# Mutational analysis of a minibinder against a Spirochaetaceae HPr protein

The target is a Spirochaetaceae member of the HPr family, the small phosphocarrier proteins of the bacterial phosphotransferase system. The binding site spans two helices and their adjoining loops, and the binder is a helical protein of 89 residues.

Target sequence: MITRELTVTNPKGIHVRPSGLLYKAALKHQSRIVLSKNGQQADCREIVMILALGAQQGDIITLQVEGPDEVEAAAEIEEIFSLNFMDTD

Starting binder: SSEIRERIRRLGRAIRERIAQQDEEMAEEFMEEIEELVEEEDEEEIERLIRNLVRIIIKFLRKVLGEEEVDEEMEQRIGRALARFFRNQ

Predicted starting complex, target first:
Amino acid sequence: MITRELTVTNPKGIHVRPSGLLYKAALKHQSRIVLSKNGQQADCREIVMILALGAQQGDIITLQVEGPDEVEAAAEIEEIFSLNFMDTD
Amino acid sequence: SSEIRERIRRLGRAIRERIAQQDEEMAEEFMEEIEELVEEEDEEEIERLIRNLVRIIIKFLRKVLGEEEVDEEMEQRIGRALARFFRNQ
Repeated sequence: MITRELTVTNPKGIHVRPSGLLYKAALKHQSRIVLSKNGQQADCREIVMILALGAQQGDIITLQVEGPDEVEAAAEIEEIFSLNFMDTD
Repeated sequence: SSEIRERIRRLGRAIRERIAQQDEEMAEEFMEEIEELVEEEDEEEIERLIRNLVRIIIKFLRKVLGEEEVDEEMEQRIGRALARFFRNQ
């Protein structure tokens, strides 16, 4: 299992388009990818749970990844965060 | 009953906030449909409520993400996630 803390830095937070990006990344991997905020968890294969997470700019999100490709999966999620979800707003 | 209605409202408000980051008018339309669903007089079947909630969520995800981005797999995953969320276990 890989555990990381990631910061949401894009101004609009994890809104609908970033949620779709995380969802698609999760579907590419065999590992379970979970984001957590203040005890609320979102399995990234369930886009509605990502939306319900309510992640905003400045929030610290716990990433947990467990599975056969957990290193690659964690790296992809970390890259998505570092690129601000490709959000140009 | 009233507990399930309130849980649907809470989830709806969370998703509404994510939609509002892109389109406030669309967020209002989404929440109106959520309120209409929870105010239906004949809401005795939880599975029917969940199915209608999935339909609303999918409708607005298609508007925001685009028709091609919302496929059958996403719809099925949303349905399963909501069924787990609302079941009394």

All structures and changes in binding are predicted, not measured. Each variant is compared with the parent sequence, the best design up to that point. Residues belong to the binder unless marked as the target's.

## 1. I57→M/L65→D/A81→Y

I57 rests against target V48, L65 against target V16 and R17, and A81 against target E46. Given these mutations, the model expects greatly diminished binding. The pose shifts, Y81 reaches target V48 and M49, and Q22 loses its hydrogen bond to target H15. D65 hydrogen-bonds to the backbone of target V16, but placing a charge beside that nonpolar residue may be costly.

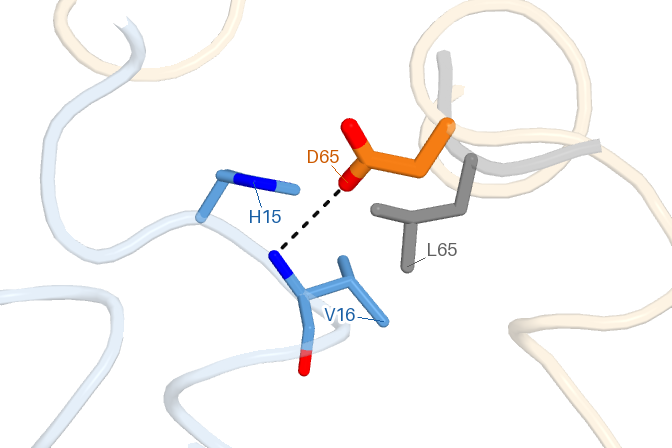
L65→D near target H15 and V16, with the old binder overlaid on the new pose (old side chain gray, new orange, target blue). Throughout, dashed lines are the polar contacts of just the one model drawn; only those that persist from model to model count as bonds in the text.

## 2. E69→R/E73→D/A81→F

E69 forms a salt bridge with target K24, E73 grazes target Y23 and L27, and A81 contacts target E46. The predicted result is essentially no change, and the parent stays. The salt bridge disappears while F81 extends to target V48 and M49, so added nonpolar contact may offset the loss.

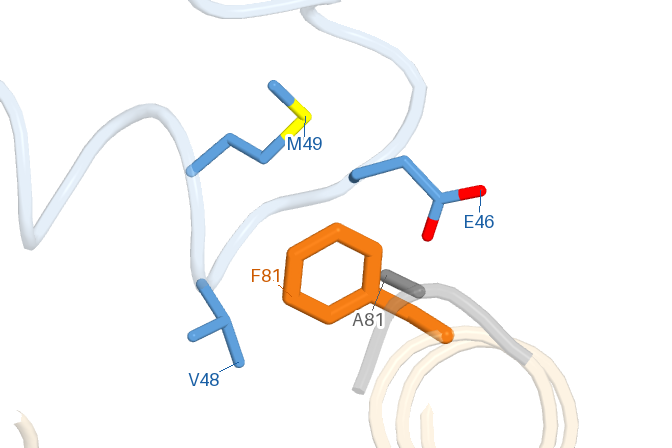
A81→F with target E46, V48 and M49.

## 3. L11→A/L61→P

L11 lies at the edge of target A52, and L61 lightly touches target V16, I47 and L51. With both replaced, the binder is predicted to fall far short of the parent. No reliable pose emerges. Proline lacks a backbone amide hydrogen and could disrupt helix 3.

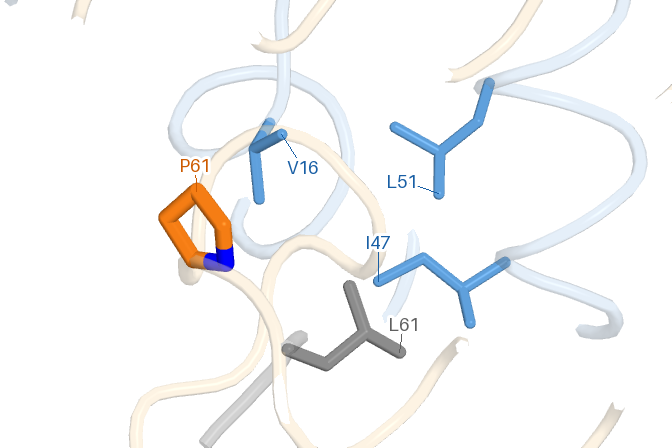
L61→P overlaid on the parent's pose, near target V16, I47 and L51.

## 4. I15→Q

I15, in helix 1, packs against target L51. Given this single mutation, expected binding is much weaker. The binder cannot be placed with confidence, suggesting that a polar amide is a poor substitute in this hydrophobic contact.

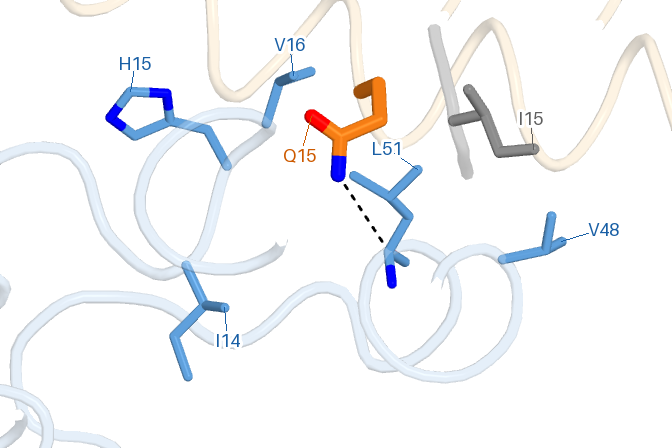
I15→Q with target I14, H15, V16, V48 and L51.

## 5. L61→W/M74→W/I78→L

L61 makes only glancing contacts. M74 and I78 both meet target I47, and M74 also lies against target Y23, hydrogen-bonding to it through the backbone. The prediction is a large regression, with no dependable pose. Two tryptophans may overcrowd the space around target I47.

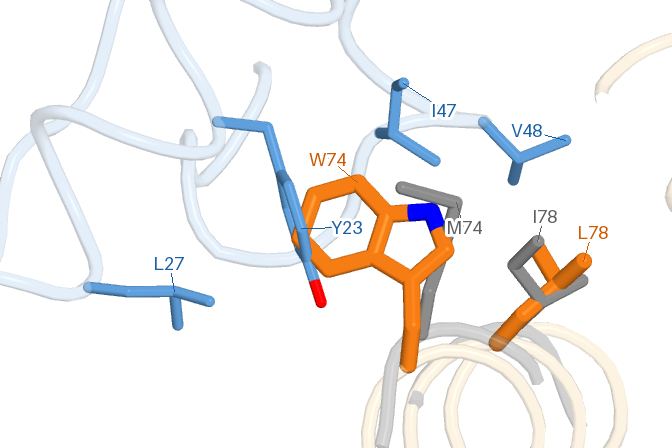
M74→W/I78→L overlaid on the parent's pose, near target Y23, L27, I47 and V48.

## 6. V64→L/E73→P/M74→L

V64 contacts target V16, E73 brushes target Y23 and L27, and M74 sits against target Y23 and I47. This variant is modelled as badly underperforming the parent. Both leucines keep their packing partners, but the backbone hydrogen bond to target Y23 is lost, possibly because proline distorts helix 4.

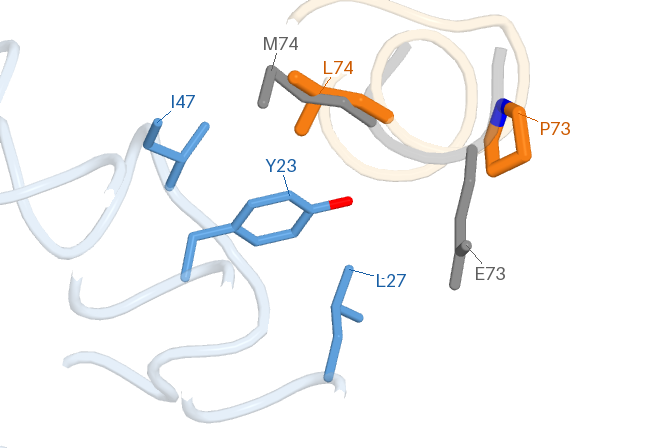
M74→L/E73→P with target Y23, L27 and I47.

## 7. A14→F/Q21→E/V64→F

A14 skims target L51 and A52, and V64 meets target V16. Q21 lies against target H15, and its backbone hydrogen-bonds to target K12. The model expects sharply diminished binding and finds no convincing pose. The phenylalanines may be too bulky, although the glutamate could also contribute.

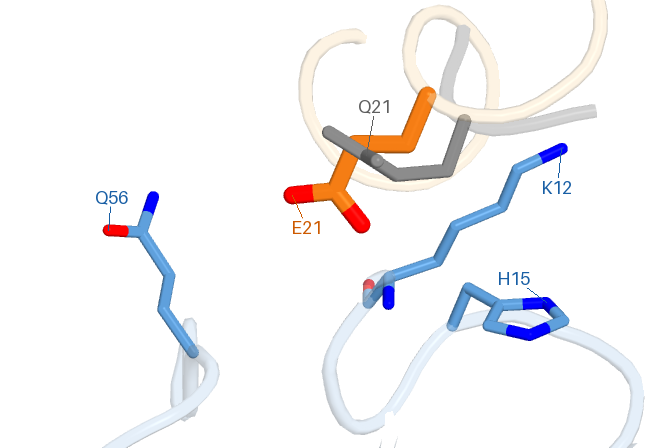
Q21→E with target K12, H15 and Q56.

## 8. I19→L/M74→A/R77→M

I19 is in marginal contact with target V16, and M74 covers target Y23 and I47. R77 touches target Y23, L27 and the like-charged R45. The computed outcome is a major step back, and the pose is uncertain. Alanine may leave too little side chain against target Y23 and I47.

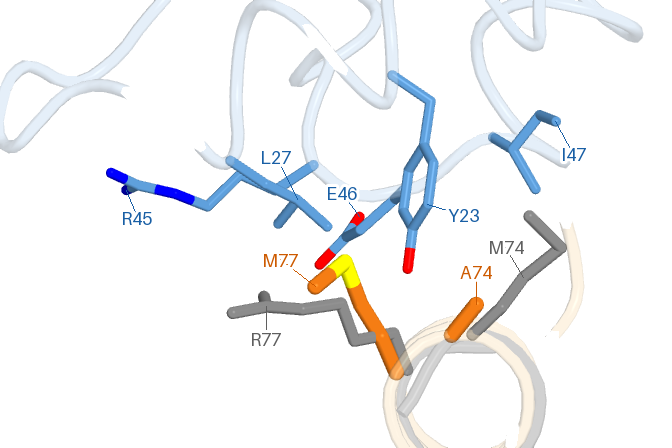
R77→M/M74→A overlaid on the parent's pose, near target Y23, L27, R45, E46 and I47.

## 9. I15→V/E73→L

I15 contacts target L51, while E73 is peripheral to target Y23 and L27. With these mutations in place, predicted binding falls well below the parent's. V15 still reaches target L51 and L73 still grazes target Y23, so the contacts do not explain the size of the loss.

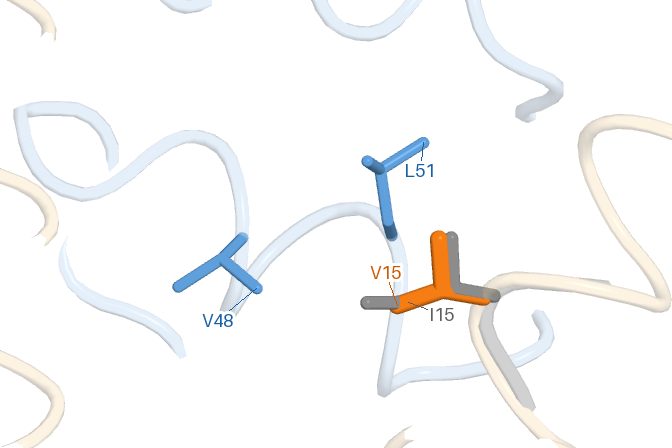
I15→V with target V48 and L51.

## 10. L11→Q/I19→E/L65→M

L11 and I19 lightly touch target A52 and V16, respectively, and L65 packs against target V16 and R17. Expected binding is greatly reduced, with no trustworthy pose. Two polar replacements for hydrophobic residues in helix 1 may weaken the interface or the binder's own fold.

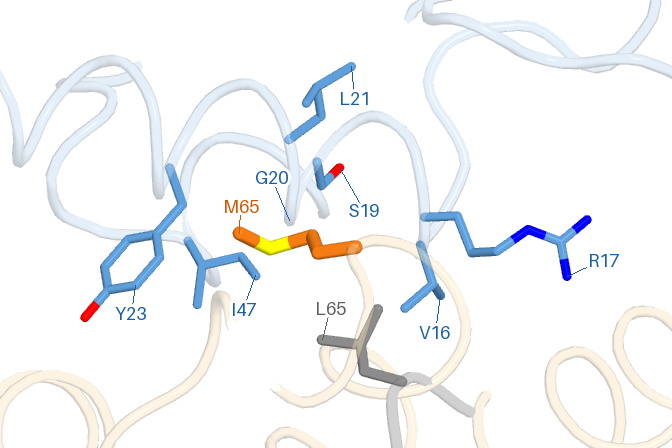
L65→M overlaid on the parent's pose, near target V16, R17, G20 and Y23.

## 11. Q21→K/I46→L

Q21 engages target K12 and H15, whereas I46, in helix 3, has no stable target contact. The prediction is an improvement, and this variant becomes the parent sequence. K21 keeps the backbone hydrogen bond and adds packing against target K12, while L82 and F85 gain contacts with target V48 and M49. Lysine's long aliphatic stem may help, but L46, though still off the interface, could act through the fold.

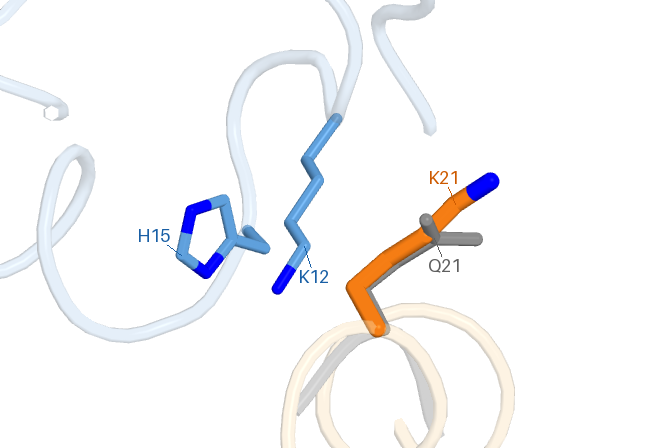
Q21→K with target K12 and H15.

## 12. R18→M/Q22→K/M74→F

R18 contacts target H15, L51 and G54 and hydrogen-bonds to the backbone of target A55. Q22 hydrogen-bonds to target H15 and the backbone of target R17, and M74 meets target Y23 and I47. With all three replaced, the binder is predicted to trail the parent by a wide margin. No pose is well defined. K22 may be repelled by target R17, or F74 may fit poorly.

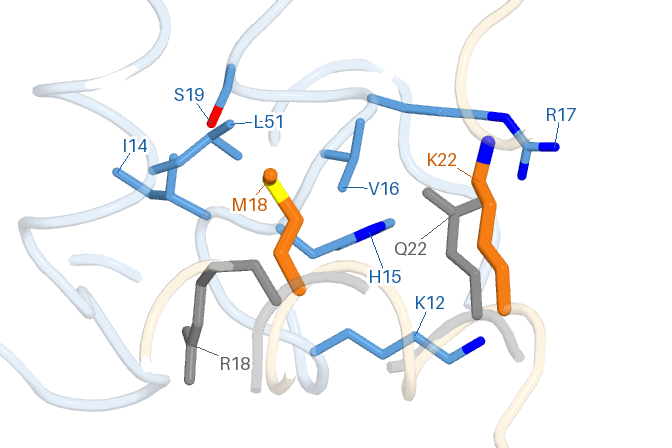
R18→M/Q22→K overlaid on the parent's pose, near target H15, R17 and L51.

## 13. Q22→D

Q22 packs against and hydrogen-bonds to target H15 and R17. Given this mutation alone, the model expects improved binding, and D22 is carried forward. Aspartate gives up the packing but keeps the hydrogen bond to target H15. Its charge probably complements target R17, with which it forms a salt bridge in later structures.

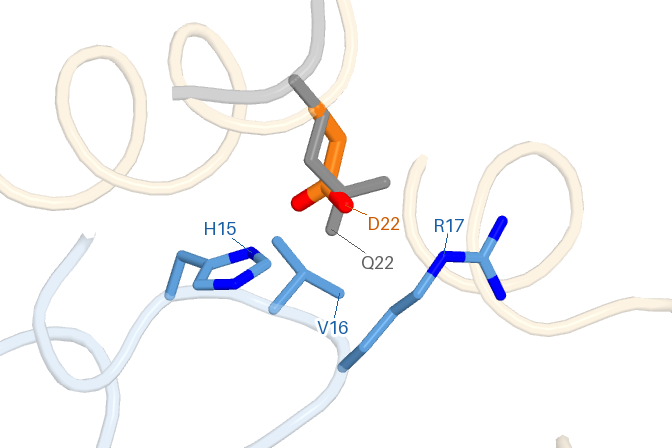
Q22→D with target H15, V16 and R17.

## 14. R18→Q/R77→L/I78→M

R18 reaches target H15, L51, G54 and A55. R77 lies by target Y23, L27 and R45, and I78 contacts target I47 and V48. The computed result is an improvement, and all three mutations join the parent sequence. Q18 retains target H15 and L51, L77 retains target R45, and M78 retains target V48. L61 now packs against target I47, and K21 adds a hydrogen bond to the backbone of target K12. Closer seating or reduced positive charge near a basic site could explain the gain.

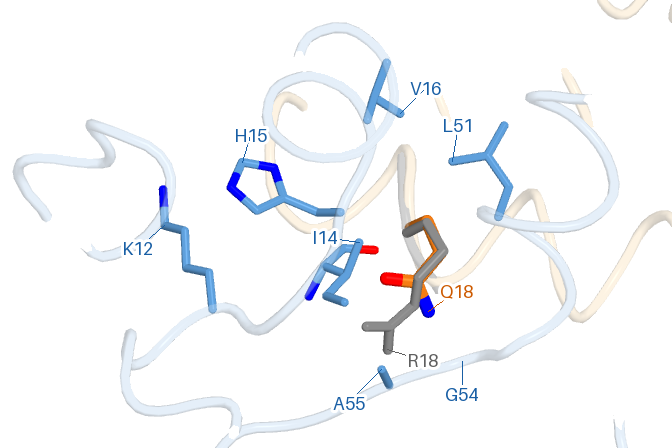
R18→Q with target H15, L51, G54 and A55.

## 15. I15→F/D22→E/E69→F

I15 contacts target L51, D22 pairs with target H15 and R17, and E69 bridges to target K24. With these mutations, the binder is predicted to underperform the parent. F15 adds target V48 and A52, and F69 spreads over target G20, Y23, K24 and I47. E22 keeps its salt bridge but loses the hydrogen bond to target H15, and M74 loses its own to target Y23. These polar losses may outweigh the added packing.

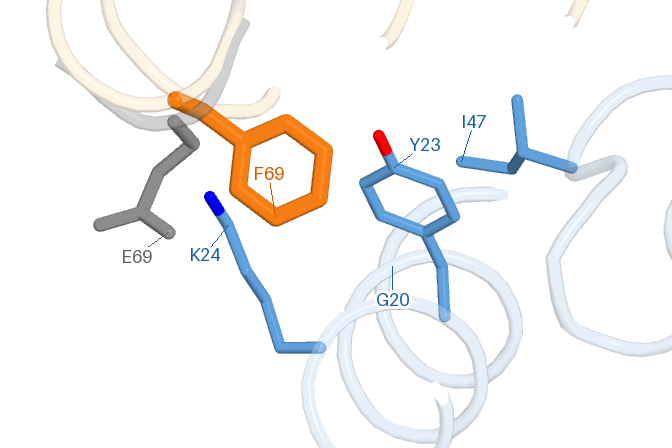
E69→F with target G20, Y23, K24 and I47.

## 16. L77→R

L77 rests against target R45. Given this reversion, expected binding is about the same, and leucine is retained. R77 keeps the contact despite the like charges, which suggests that the gain in variant 14 owes more to Q18, M78 or both.

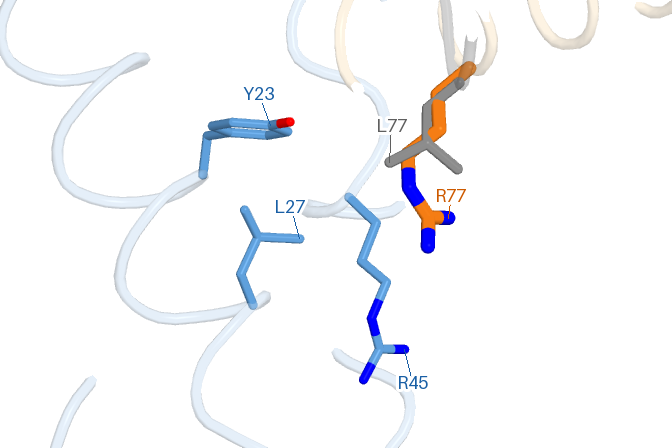
L77→R with target Y23, L27 and R45.

## 17. E69→F

E69, in a loop, packs against target K24 and forms a salt bridge with it. The prediction shows no appreciable change, so the parent stands. F69 contacts target G20 and K24, apparently compensating for the lost ion pair. The decline in variant 15 therefore probably involves F15 or E22.

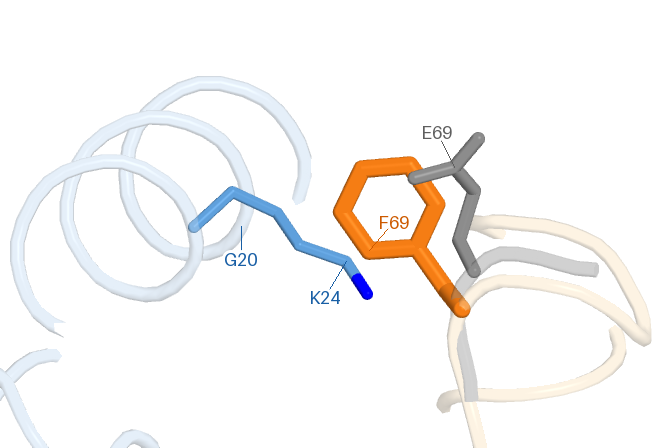
E69→F with target G20 and K24.

## The best design and what the target favors

The best design is variant 14, carrying R18→Q/Q21→K/Q22→D/I46→L/R77→L/I78→M. Its modelled interface is confident, and its predicted binding is far better than the starting binder's.

Final binder: SSEIRERIRRLGRAIREQIAKDDEEMAEEFMEEIEELVEEEDEEELERLIRNLVRIIIKFLRKVLGEEEVDEEMEQLMGRALARFFRNQ

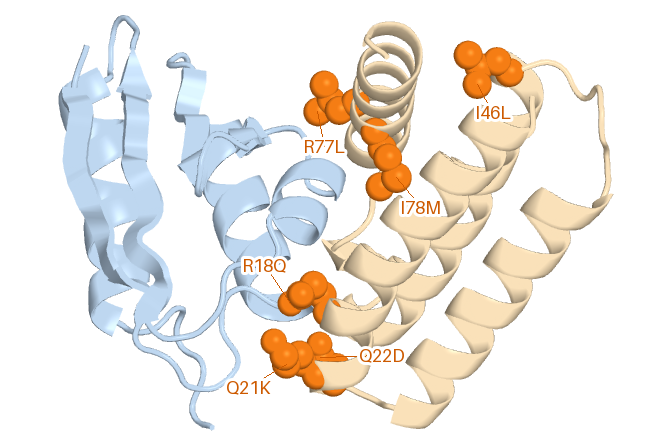
The final complex, with the target pale blue, the binder pale orange and mutated side chains as orange spheres.

The predictions favor a hydrophobic center with moderately sized side chains: I15 on target L51, L61 and M74 on target I47, V64 and L65 on target V16, and M78 and L82 on target V48, with F85 on target M49. Every variant altering position 15 or 74 fares worse, although only I15→Q is tested alone.

At the polar edge, the clearest preference is for aspartate at position 22, between target H15 and R17. Q18 and K21 flank target H15, though each arrives with other mutations, and R84 pairs with target E46. Position 69 accepts glutamate or phenylalanine, and position 77 leucine or arginine.

The predictions argue against a polar residue at position 15 and, less directly, against helix prolines, crowding of the center with aromatics, and polar replacements for other hydrophobic interface residues. More contacts do not in themselves mean stronger predicted binding.